# An antibody interface on the carrier domain of equisetin synthetase

Our target was the carrier domain of equisetin synthetase, eqxS, from Fusarium heterosporum. The site spanned several helices and neighboring loops, mixing charged side chains with hydrophobic ones.

Here is the target: EILTPSEQRLSELWRRVLPLDPGTLTHESDFFLIGGNSILLVKLQTLLRQVSWTAPKLVTLMGSSTLGAMAGVLEDCG

And the starting antibody Fv: VH: EVTLKESGPALVKPTQTLTLTCTFSGFSLRSYIIPLGWIRQPPGKALEWLANIAHDDSKVYNPSLKNRLTISKDTSKNQVVLTMTNMDPVDTATYYCARSDFLSIDVWGQGTMVTVSS VL: DIQMTQSPSSLSASVGDRVTITCLASEDIADFLAWYQQKPGKAPKLLIYAADVLESGVPSRFSGSGSGTDYTLTISSLQPEDFATYYCQQLYNHDWTFGGGTKVEIK

Nobody measured binding here: all structures and outcomes came from a computational model. Binder residues carry HC or LC for heavy or light chain, while bare residue names belong to the target. Numbering runs sequentially along each chain. Each step was compared with the best design so far, which I'll call the reference.

## HC CDR1 and LC CDR3

Step 1 was HC R30->K + HC Y32->I + HC I33->R + LC H94->L, and predicted affinity was severely compromised. Originally, HC R30 formed a salt bridge with D76, HC Y32 and HC I33 lay against L74, and LC H94 hydrogen-bonded to the backbone around Q50. No reliable pose emerged to show which change mattered.

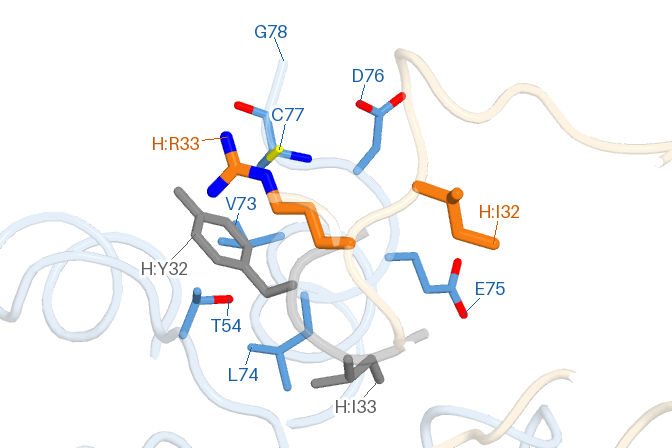
HC Y32->I + HC I33->R overlaid on the reference pose near T54, L74 and C77, with old side chains gray, new ones orange and target residues blue. In every panel, a dashed line is a polar contact in that particular model; the text counts only contacts that most of the models share.

In step 2, HC Y32->M + LC H94->I was predicted to hinder binding greatly. Both mutations removed rings, one resting along T54, A55 and P56, the other against V51 and W53. Lost packing was a plausible cause, although the variant's placement was uncertain.

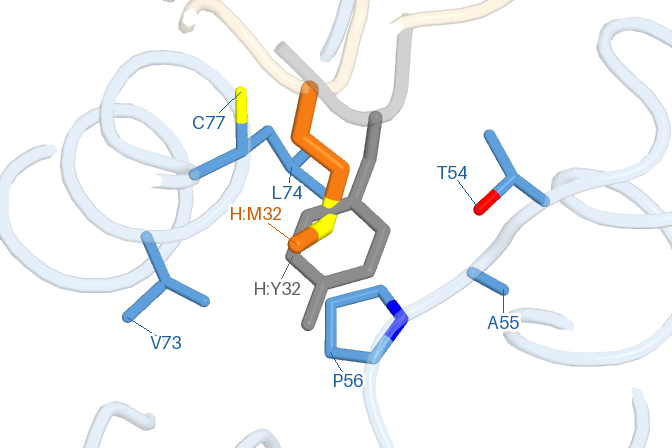
HC Y32->M beside T54, P56 and L74.

Step 3, HC Y32->F, left modelled binding about as it was. Phenylalanine kept the same packing partners and the backbone bond with L74, adding one from its backbone to T54. The hydroxyl therefore seemed dispensable, but the reference kept tyrosine.

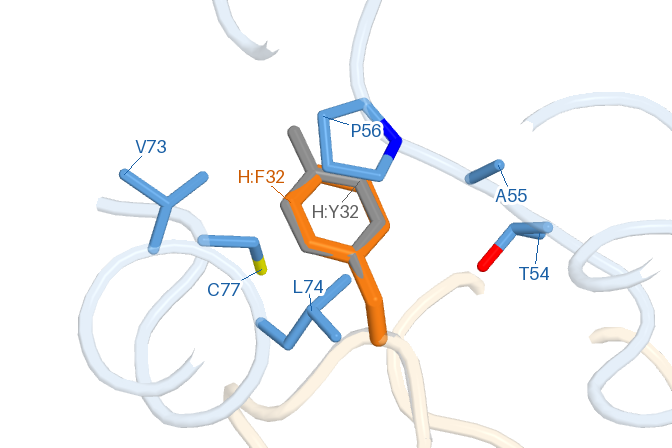
HC Y32->F among T54, A55, P56 and L74.

## Around the helix bearing R9 and R16

Step 4, LC Y49->D, was highly detrimental to predicted binding. This framework tyrosine had hydrogen-bonded to Q8 and leaned on R9. Aspartate might seem a natural partner for arginine, but it is short and has no ring for packing. The variant could not be placed reliably.

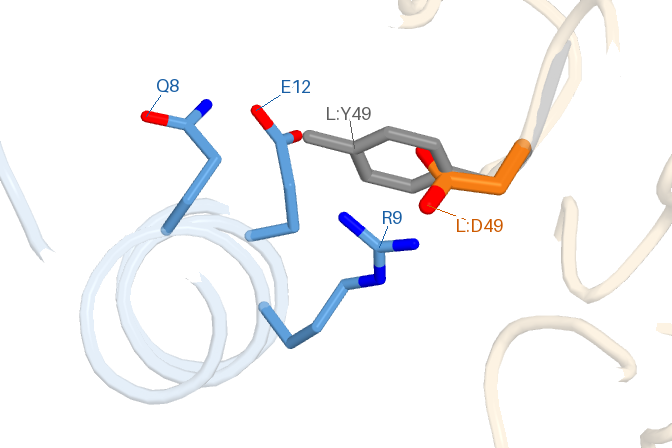
LC Y49->D overlaid on the reference pose near Q8, R9 and E12.

What LC A50->E + LC L91->V produced in step 5 was far weaker predicted binding. The LC A50 backbone had bonded to R16, while LC L91 only grazed V51. Glutamate may have brought unwelcome bulk and charge near E12, though there was no dependable structure to check.

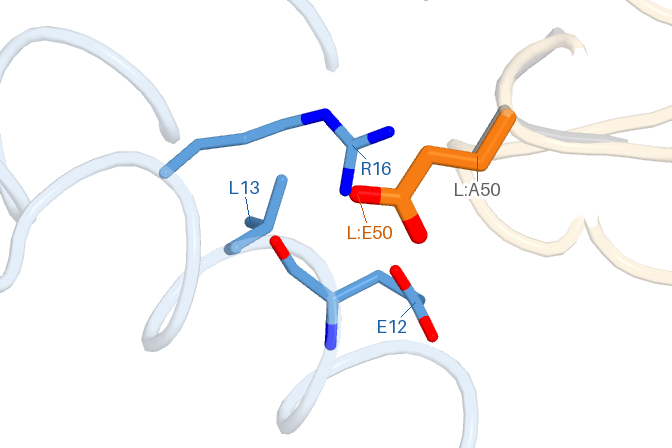
LC A50->E overlaid on the reference pose near E12, L13 and R16.

Computationally, step 6's binder, carrying HC F102->V + LC H94->Y, bound very unfavorably compared with the reference. HC F102 had spanned R9, L13 and V51. Valine perhaps lacked that reach, or tyrosine disturbed the histidine's hydrogen bonds; the uncertain pose left both possibilities open.

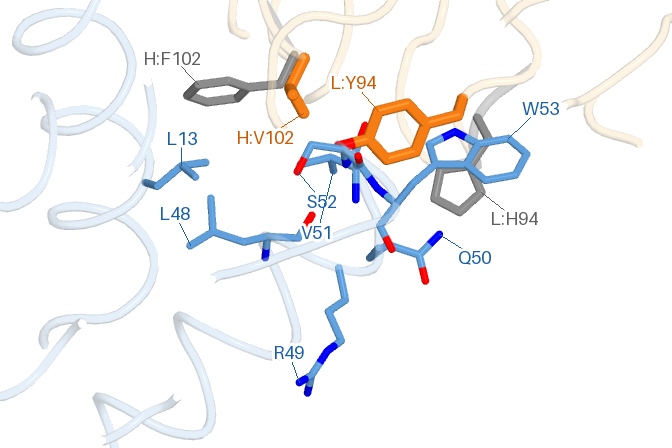
HC F102->V + LC H94->Y overlaid on the reference pose near L13, V51 and W53.

For step 7, HC R30->K + HC I33->R + HC H55->Y + LC D31->E, expected affinity was badly compromised. Two mutations kept their charges but reshaped the salt-bridge partners of D76 and R16. The others put a charge beside hydrophobic L74 and a larger ring beside T54 and C77. With no trustworthy pose, I couldn't separate their effects.

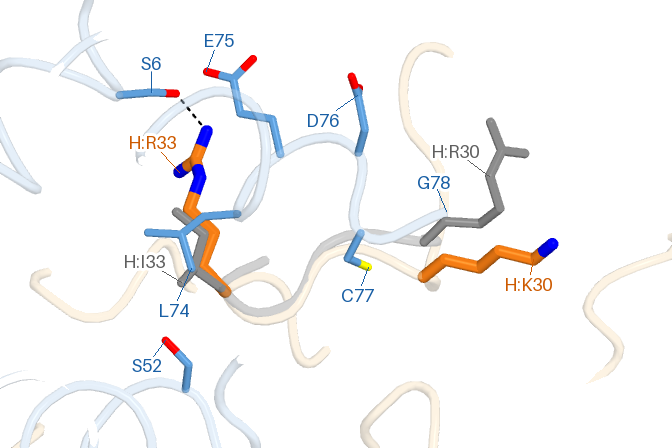
HC R30->K + HC I33->R near L74, E75 and D76.

Step 8, HC L103->V, greatly hindered modelled binding. This CDR3 leucine had rested against R9 and E12. The new contacts were unresolved, but a shorter side chain, branched next to the backbone, may have fallen short of the helix or distorted the loop.

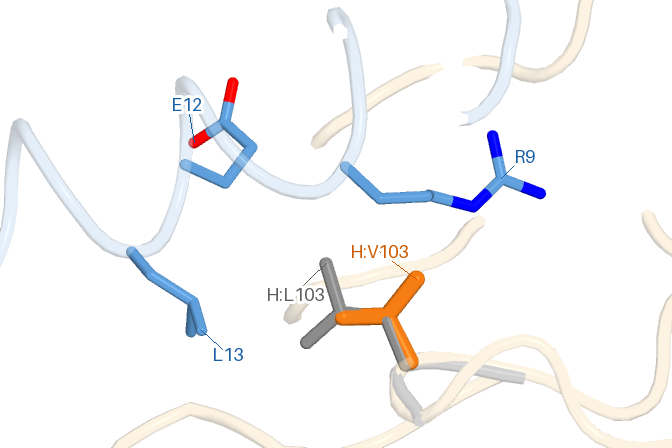
HC L103->V overlaid on the reference pose near R9, E12 and L13.

## The CDR3 loops and their neighbors

Step 9, HC F102->L + LC L91->N + LC H94->N + LC W96->Y, sharply weakened predicted binding. HC L102 kept R9 and V51 but lost L13, and neither LC N91 nor LC Y96 held a steady contact. LC N94 still touched W53, but the histidine's hydrogen bonds vanished, as did the LC Y92 bond to Q50. Together, these losses probably loosened the middle of the interface.

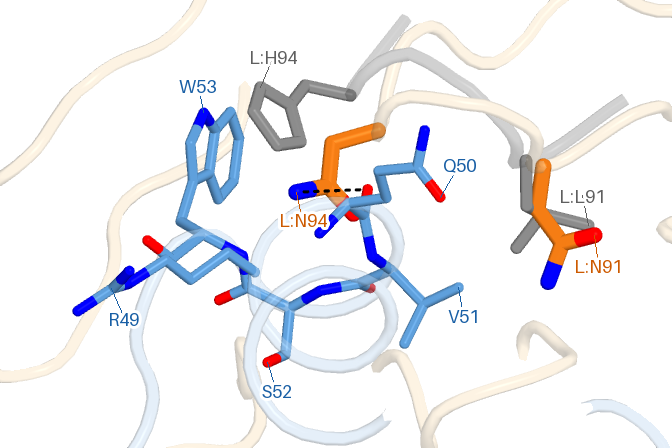
LC L91->N + LC H94->N near Q50, V51 and W53.

Step 10, HC D101->Y + HC F102->L, was beneficial for predicted binding. The aspartate had formed a salt bridge with R9. Tyrosine instead spread across P5, S6, R9 and E75, hydrogen-bonding to the last three, while HC L102 lay against R9 and L13 and bonded to R9 through its backbone. Broader coverage apparently outweighed the lost charge pair, and both mutations entered the reference.

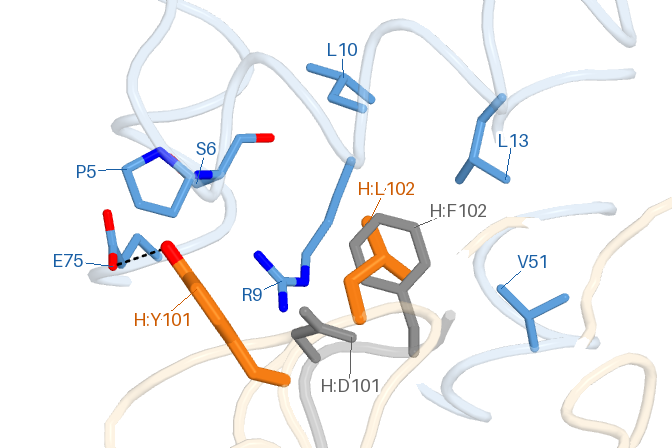
HC D101->Y + HC F102->L among P5, S6, R9, L13 and E75.

What HC D106->E + LC A30->K gave in step 11 was weaker computed binding. The longer glutamate gained a salt bridge with R9, but lysine lost the alanine's contact with R16, possibly through repulsion. Packing against C77 and W53 also diminished elsewhere, so the new bridge seemingly failed to cover the cost.

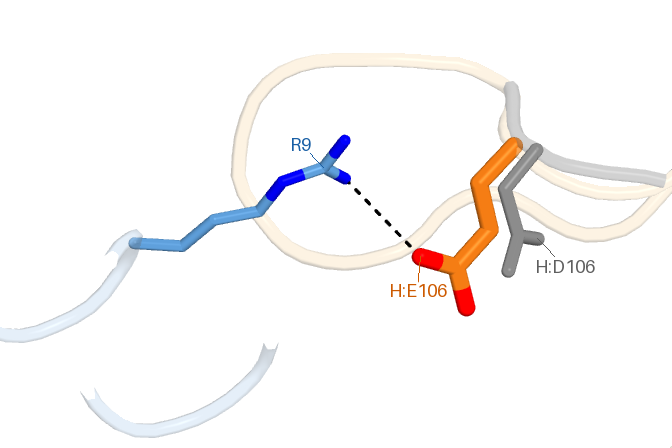
HC D106->E beside R9.

With HC S31->F + LC Y92->F, step 12 was computed to bind far less favorably than the reference. The serine had hydrogen-bonded to the backbones of L74 and E75, which a phenylalanine side chain cannot do, and the neighboring backbone bond to C77 went too. LC F92 kept its contacts with Q50, so I suspected the HC mutation, although it was never tested alone.

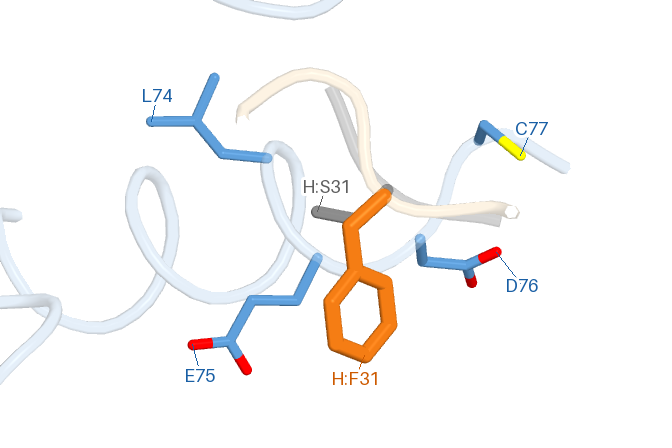
HC S31->F beside L74, E75, D76 and C77.

For step 13, LC W96->Y, predicted affinity improved. Tryptophan had simply rested against W53. Tyrosine kept that contact and added a hydrogen bond to the V51 backbone, suggesting that a smaller ring with a polar tip suited this spot. Other bonds came and went, and LC Y96 joined the reference.

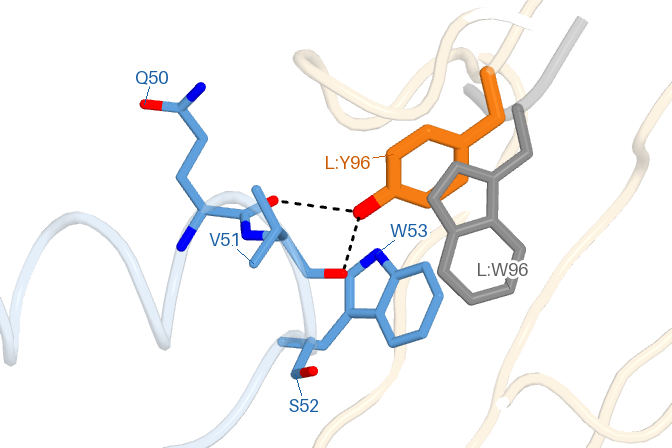
LC W96->Y near Q50, V51 and W53.

## The LC framework and HC loops

Step 14, LC Y49->S, was predicted to hinder binding severely. The ring had covered Q8 and R9, whereas serine only brushed R9, and a restored salt bridge from LC E55 to R9 did not compensate. As with aspartate earlier, a short side chain apparently left too much of the helix uncovered.

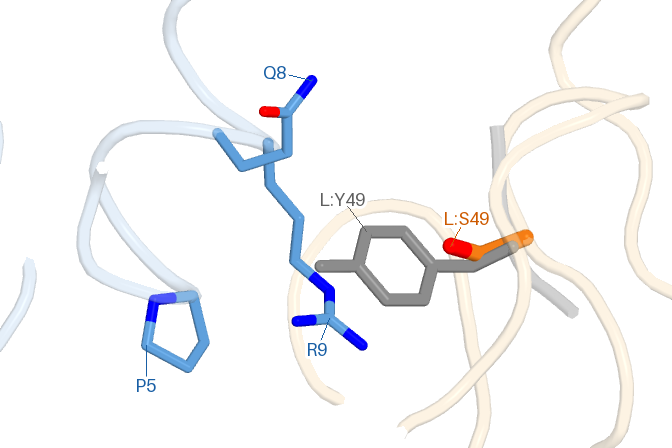
LC Y49->S near P5, Q8 and R9.

Step 15, HC I33->R + HC Y101->D + HC L102->G + LC Y96->W, drastically weakened modelled binding. It reversed both adopted tyrosines, removed the side chain touching R9, L13 and V51, and again set arginine beside L74. Any of these could have contributed, and no credible pose remained.

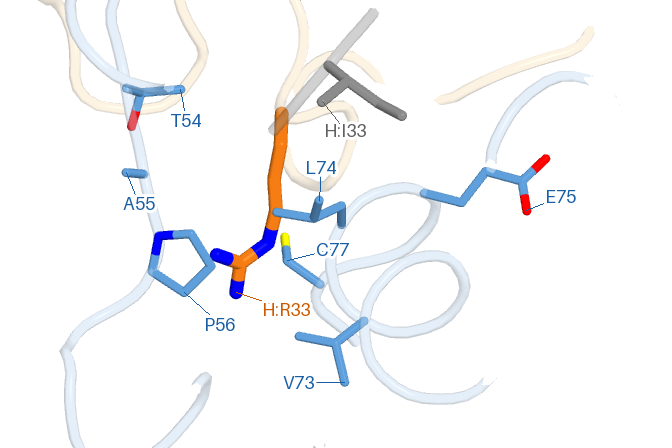
HC I33->R overlaid on the reference pose near T54, L74 and E75.

## Around W53, C77 and R16

What HC R30->S + HC P35->G + LC N93->S + LC H94->N produced in step 16 was tighter predicted binding. HC S30 gave up the D76 salt bridge but kept its backbone bond with C77, and LC S93 settled against Q50, which asparagine had only grazed. HC G35 lost contact with W53, and LC N94 with both Q50 and W53. These contacts, mostly losses, did not explain the gain. All four mutations were carried forward.

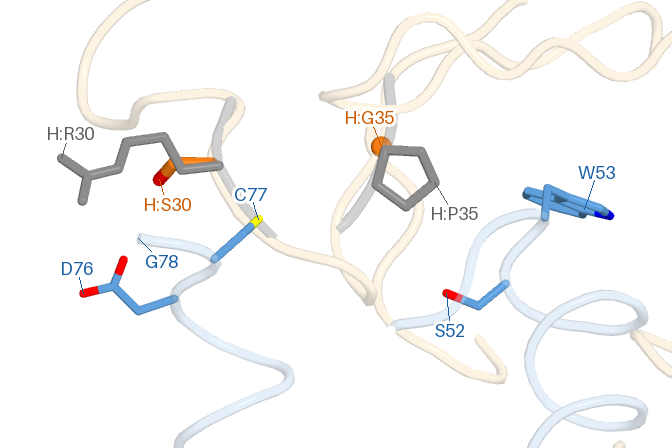
HC R30->S + HC P35->G near W53, D76 and C77.

Computationally, step 17, HC H55->Y + HC Y101->E + LC A30->D + LC D31->G, bound unfavorably compared with the reference. HC Y55 added contact with T54, and both new LC residues bonded to R16 through their backbones. However, HC E101 lost the tyrosine's packing against P5 and S6 and formed no salt bridge with R9, which may have outweighed those gains.

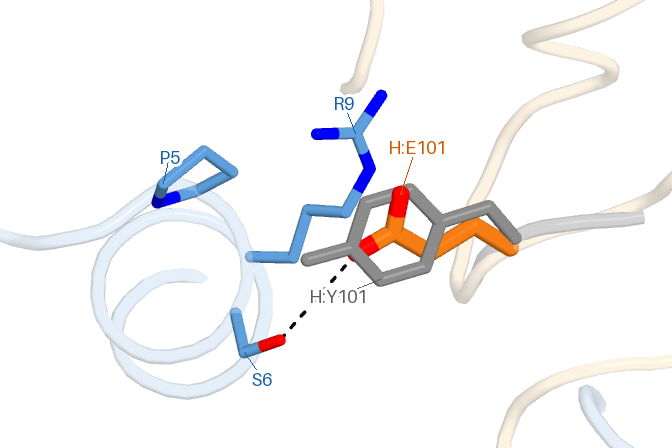
HC Y101->E beside P5, S6 and R9.

Step 18, HC Y32->P + LC Y96->W, was strongly detrimental to expected binding. Proline, which has no backbone hydrogen to donate, lost the bonds to L74 and S52, along with packing against T54 and A55. Tryptophan still touched W53 but lacked the tyrosine's bonds to Q50 and W53. Either loss could have mattered.

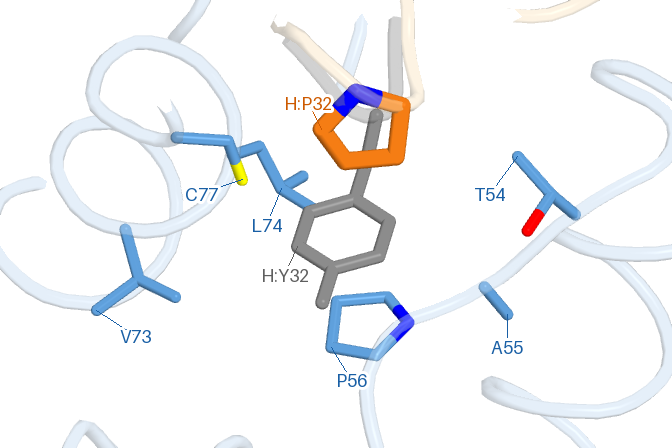
HC Y32->P among T54, P56, L74 and C77.

## The interface as a whole

The best design came from step 16, and its predicted binding was far better than the start's. It carried HC R30->S + HC P35->G + HC D101->Y + HC F102->L + LC N93->S + LC H94->N + LC W96->Y.

Here is its sequence: VH: EVTLKESGPALVKPTQTLTLTCTFSGFSLSSYIIGLGWIRQPPGKALEWLANIAHDDSKVYNPSLKNRLTISKDTSKNQVVLTMTNMDPVDTATYYCARSYLLSIDVWGQGTMVTVSS VL: DIQMTQSPSSLSASVGDRVTITCLASEDIADFLAWYQQKPGKAPKLLIYAADVLESGVPSRFSGSGSGTDYTLTISSLQPEDFATYYCQQLYSNDYTFGGGTKVEIK

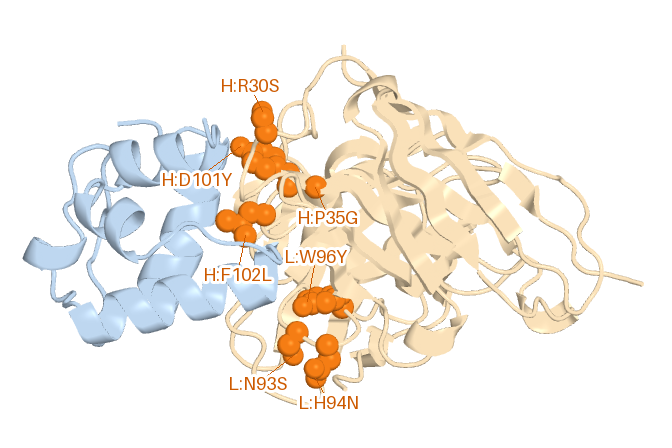
The final complex, with the target pale blue, the binder pale orange and side chains that differ from the start as orange spheres.

So what did this target want? Along the helix bearing R9, the predictions favored broad aromatic and hydrophobic coverage: HC Y101 over P5 and S6, leucines at HC 102 and HC 103 around L13, and LC Y49 across Q8 and R9. Near L74, they favored a small hydrogen-bonding residue at HC 31 and an aromatic ring with an intact backbone bond at HC 32, where tyrosine and phenylalanine both served. Beside W53, they preferred tyrosine to tryptophan at LC 96.

The clearest things to avoid were shorter side chains at LC 49 and HC 103. Arginine at HC 33 and nonaromatic residues at HC 32 also fared poorly, though always alongside other mutations. Salt bridges were an unreliable guide: predicted binding improved in steps that gave them up and fell in steps that added them.